Q: The target is a MoaD/ThiS family protein from Candidatus Verstraetearchaeota.

Target sequence: MRVKVSYLSILRDATGVKEEEIQLEEGSTVEDLIGFLIEKYGEKVRRLLTDSEIEQGIMITLDGVLLSKADMKNPISDGSEVLIGLPPFGG

Starting nanobody, numbered sequentially along its chain: QVQLQESGGGLVQAGGSLRLSCAASGRTSSIRSMGWFRQAPGKEREFVATVFKVANAMVYADFVKGRFTLSRDNAKNMVYLQMNSLKPEDTAVYYCGAKTGYGRYDDPDAYGYWGQGTQVTVSS

A: The structures and binding effects discussed here are all predicted, not measured.

Q: Would ordering Arg32Tyr give me a better binder than I have now?

A: No, it is predicted to be far worse. In the binder's CDR1, Arg32 lies against target Glu39 and forms a salt bridge with it. With tyrosine, no reliable binding pose emerges, perhaps because a rigid, neutral ring suits that spot poorly. The starting design stays the parent for the next trial.

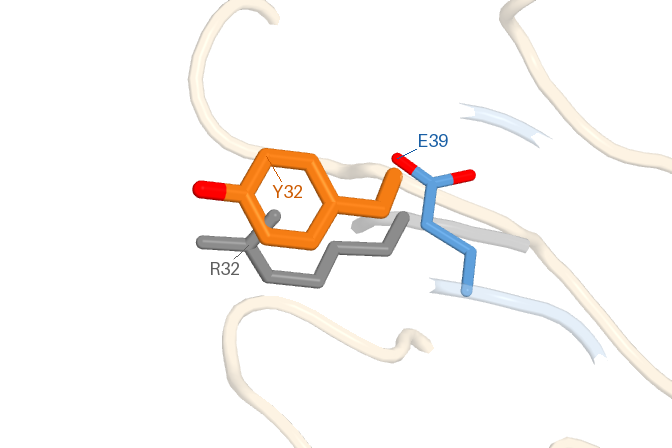
Arg32Tyr beside target Glu39, with the old side chain gray, the new one orange and the target blue. The close-ups each come from a single predicted structure, whose polar contacts are dashed; the text counts only contacts that most of the models share.

Q: What happens to affinity when Arg104Gly is introduced into CDR3?

A: Predicted affinity rises, and this becomes the parent. Arginine rests on target Tyr41, whereas glycine only grazes Lys40. Binder Gly103 gains a backbone hydrogen bond to target Glu39, while binder Lys99 and Tyr105 lose their bonds to the target's backbone and Val54 leaves target Asp32. Glycine's flexibility may let the loop settle more comfortably.

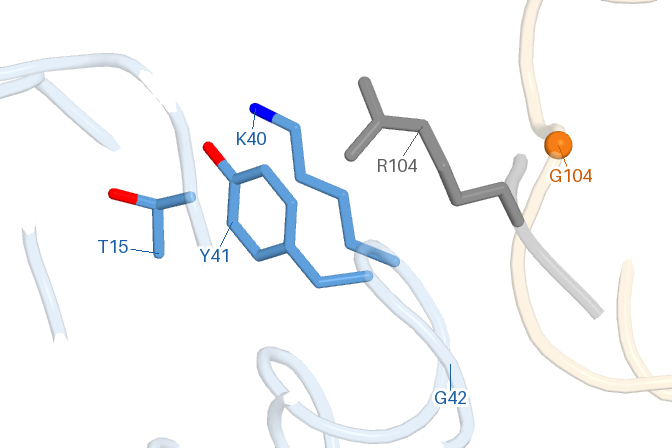
Arg104Gly with target Thr15, Lys40, Tyr41 and Gly42.

Q: What verdict would you give Phe52Tyr?

A: Very unfavourable; modelled binding drops sharply. Phe52, in CDR2, sits against Phe36, Glu39 and Lys40 on a target helix, and the tyrosine variant cannot be placed with confidence. Tyrosine adds only a hydroxyl, which suggests a close fit with little tolerance for change.

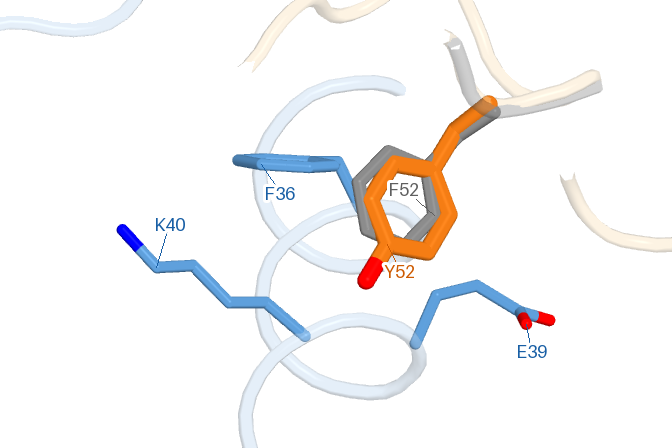
Phe52Tyr with target Phe36, Glu39 and Lys40.

Q: Could Arg32Lys cost the binder some of its grip?

A: No, the predicted grip stays about as before, and the parent is kept. Lysine still lies against target Glu39, though without the salt bridge, and binder Val54 regains contact with target Asp32. A long, positive side chain may be enough here.

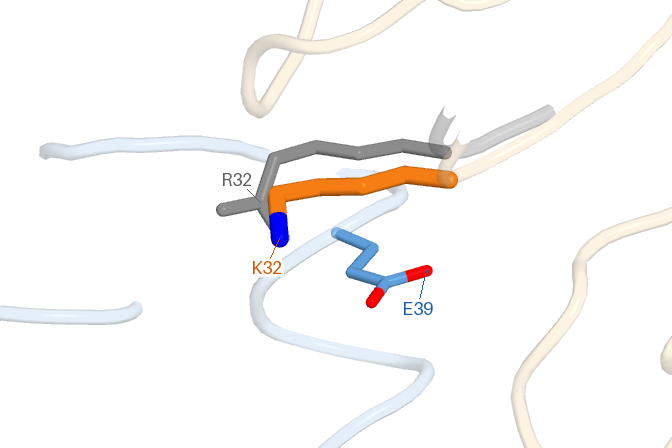
Arg32Lys beside target Glu39.

Q: Would Tyr105Arg give me a better binder?

A: No, the prediction is a worse one. Tyr105, in CDR3, leans on target Lys40. Arginine instead contacts target Glu39 and hydrogen-bonds to the backbones of Glu39 and Lys40. The pose shifts and CDR2 gains some contacts, but binder Arg32 loses its hold on Glu39 and Phe52 comes off Lys40. The new bonds apparently fail to repay those losses.

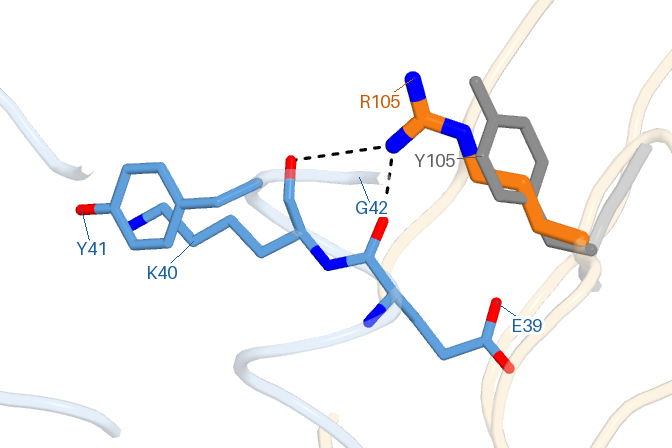
Tyr105Arg with target Glu39, Lys40, Tyr41 and Gly42, the old binder laid onto the new pose.

Q: What does Ala57Val do to affinity?

A: Computed affinity falls steeply. Ala57, in CDR2, puts its methyl group against target Phe36, and with valine there is no convincing bound arrangement. The likely reason is too little room for a branched side chain.

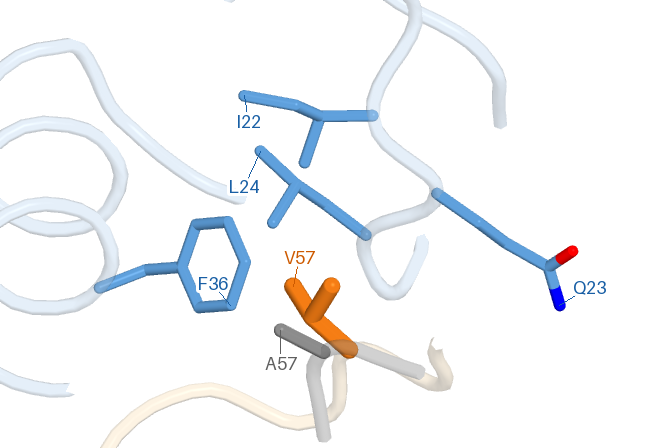
Ala57Val laid onto the earlier design's pose, with target Ile22, Gln23, Leu24 and Phe36.

Q: What is your verdict on Tyr105Trp?

A: Favourable; predicted binding goes up, and the parent now carries Arg104Gly + Tyr105Trp. Both rings rest on target Lys40, so the contacts alone don't explain the gain. The broader indole may cover more of the lysine's hydrocarbon stem.

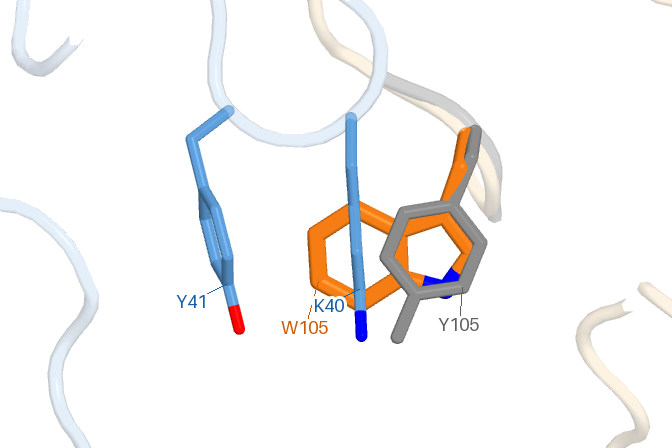
Tyr105Trp with target Lys40 and Tyr41.

Q: Could Trp105Val loosen the grip?

A: Yes, the modelled grip loosens greatly. Tryptophan lies along target Lys40, while the valine variant has no dependable pose. Valine is also hydrophobic, so reach and a broad, flat face are probably what is missing.

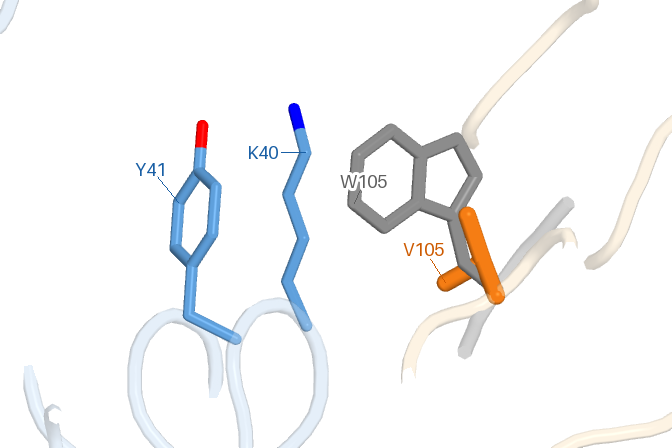
Trp105Val with target Lys40 and Tyr41.

Q: Would ordering Phe52Leu get me a better binder?

A: No, a far worse one is expected. The ring that spans target Phe36, Glu39 and Lys40 is gone, and the binder's placement becomes uncertain. Since tyrosine also fares badly, the site seems to need both phenylalanine's flat shape and its nonpolar edge.

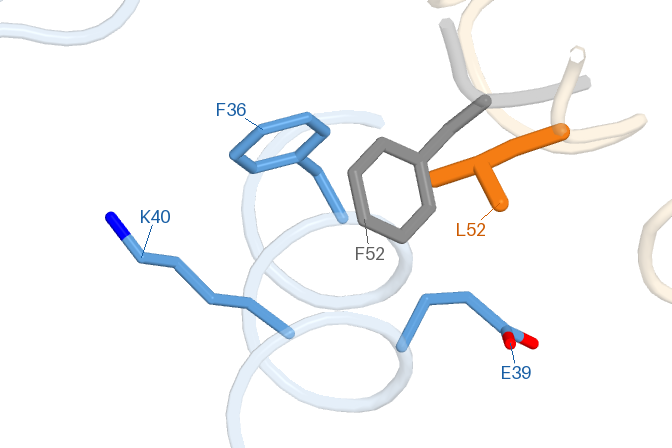
Phe52Leu with target Phe36, Glu39 and Lys40.

Q: How does affinity respond to Gly104Pro?

A: Predicted affinity falls a long way. Gly104 only brushes target Lys40, yet proline leaves no trustworthy pose. That points to the backbone: proline restricts its angles and removes an amide hydrogen, which could prevent a loop shape that glycine adopts easily.

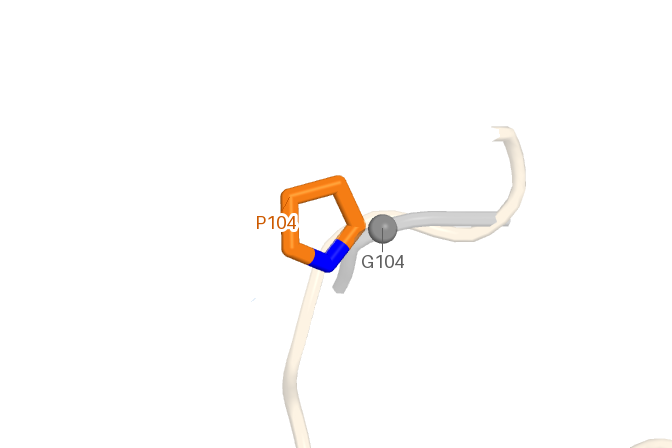
Gly104Pro, with no target residue close enough to be drawn.

Q: How would you judge Tyr102Asp?

A: Unfavourable; computed binding goes down. Tyr102, in CDR3, touches target Ile38 and Glu39, but aspartate finds no lasting contact. Binder Arg32 and Val54 lose their packing against Glu39, and Gly103 its backbone bond, although binder Asn56 and Trp105 gain hydrogen bonds. A short, negative side chain is plausibly a poor neighbour for that glutamate.

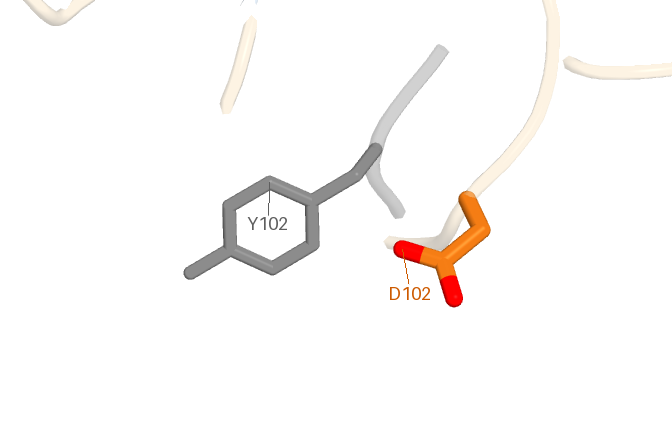
Tyr102Asp, the old binder laid onto the new pose, with no target residue close enough to be drawn.

Q: Could Arg32Ser cost some grip?

A: Yes, the predicted grip loosens. Arginine's packing and salt bridge with target Glu39 dwindle to a glancing touch, although binder Val59 gains contact with target Lys40. Serine has neither the length nor the charge that arginine and lysine share, which may explain the loss.

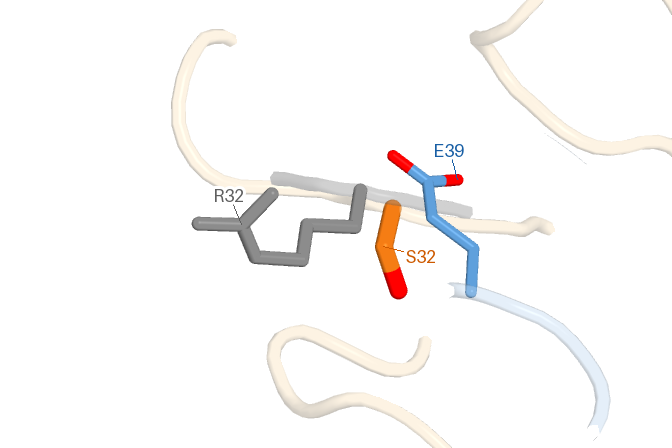
Arg32Ser beside target Glu39.

Q: What happens to affinity with Val54Lys?

A: Modelled affinity holds roughly steady, so the parent keeps valine. Val54, in CDR2, meets Asp32, Gly35, Phe36 and Glu39 along the target helix, and lysine keeps all but Glu39. It forms no salt bridge despite the nearby acids; its hydrocarbon stem may simply stand in for valine.

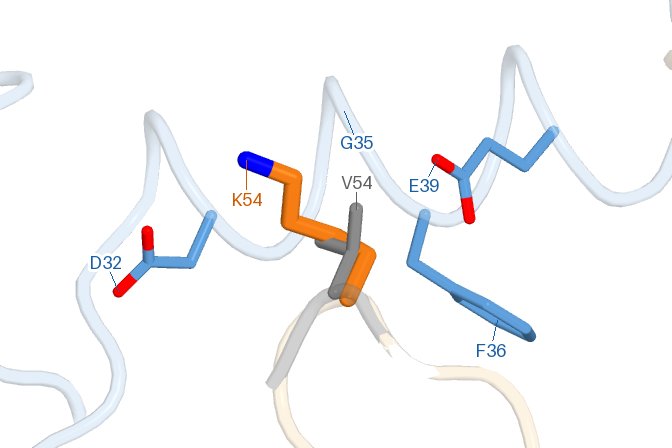
Val54Lys with target Asp32, Gly35, Phe36 and Glu39.

Q: What verdict does Arg32Tyr get now that the parent carries Arg104Gly + Tyr105Trp?

A: Strongly unfavourable; predicted binding goes far down. This time tyrosine does settle against target Glu39, without a salt bridge, and binder Val59 gains contact with target Lys40. Lysine loses that bridge at no clear cost, so the ring's shape or the missing positive charge is the likelier problem.

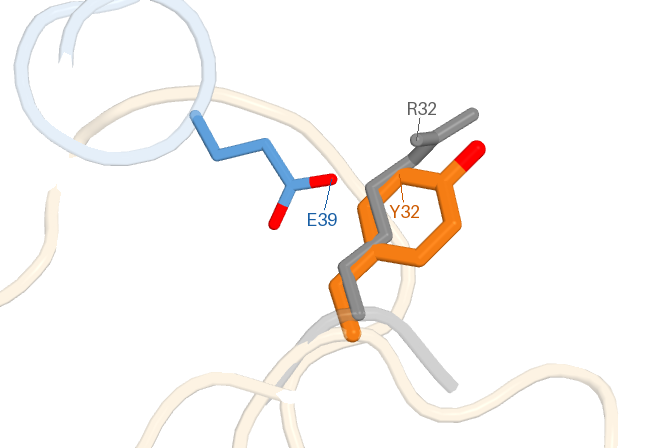
Arg32Tyr beside target Glu39.

Q: Could Tyr102Ile weaken the binder's hold?

A: No, the predicted hold tightens greatly, and this becomes the parent. Isoleucine keeps contact with target Glu39 and trades Ile38 for Gly42, in the loop just past the helix. A compact, nonpolar side chain may fit that corner better. Binder Val59 also gains target Lys40, but it does so in losing variants too, so that alone is unlikely to explain the improvement.

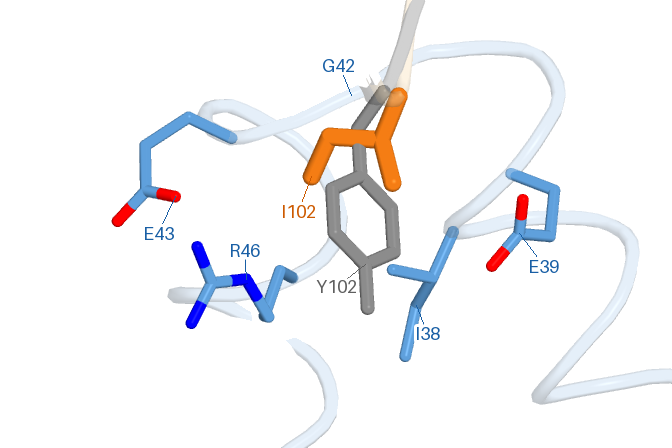
Tyr102Ile with target Ile38, Glu39, Gly42, Glu43 and Arg46.

Q: With Ile102 in place, would Trp105Val give me a better binder?

A: No, it is again predicted to be far worse, and the parent stays. Valine scarcely reaches target Lys40, where tryptophan rests, and binder Phe52 loses its contact with that lysine too. The large ring may help hold Lys40 where both binder residues can meet it.

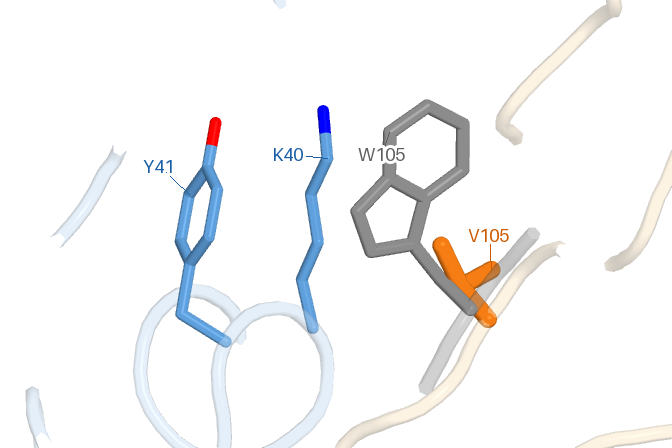
Trp105Val with target Lys40 and Tyr41.

Q: Which design comes out best overall?

A: The one carrying Tyr102Ile + Arg104Gly + Tyr105Trp, all in CDR3. It is predicted to bind far better than the starting nanobody, with a confidently modelled interface.

Its sequence: QVQLQESGGGLVQAGGSLRLSCAASGRTSSIRSMGWFRQAPGKEREFVATVFKVANAMVYADFVKGRFTLSRDNAKNMVYLQMNSLKPEDTAVYYCGAKTGIGGWDDPDAYGYWGQGTQVTVSS

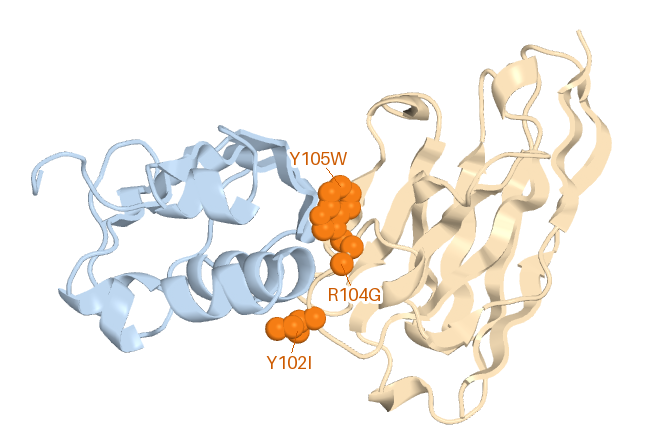
The whole final complex, target pale blue and binder pale orange, with the side chains that differ from the start as orange spheres.

Q: What does this target want from a binder?

A: The predictions favour a close fit around the target helix bearing Phe36, Glu39 and Lys40. In CDR2, that means phenylalanine at 52 and a small alanine at 57, supported by Val59 and by position 54, which accepts valine or lysine. Binder Ala55 and Met58 add backbone hydrogen bonds to Glu25 and Gln23 on a target strand, though no trial tests those positions.

In CDR1, they favour a long, positive side chain at 32, facing target Glu39. In CDR3, they favour isoleucine at 102, flexible glycine at 104 beside Gly103's backbone bond, and a large aromatic ring at 105, preferably tryptophan, against target Lys40.

They argue against tyrosine or serine at binder position 32, tyrosine or leucine at 52, valine at 57, aspartate at 102, proline at 104, and valine or arginine at 105. At 52 and 57, both facing target Phe36, even conservative mutations carry a large predicted cost.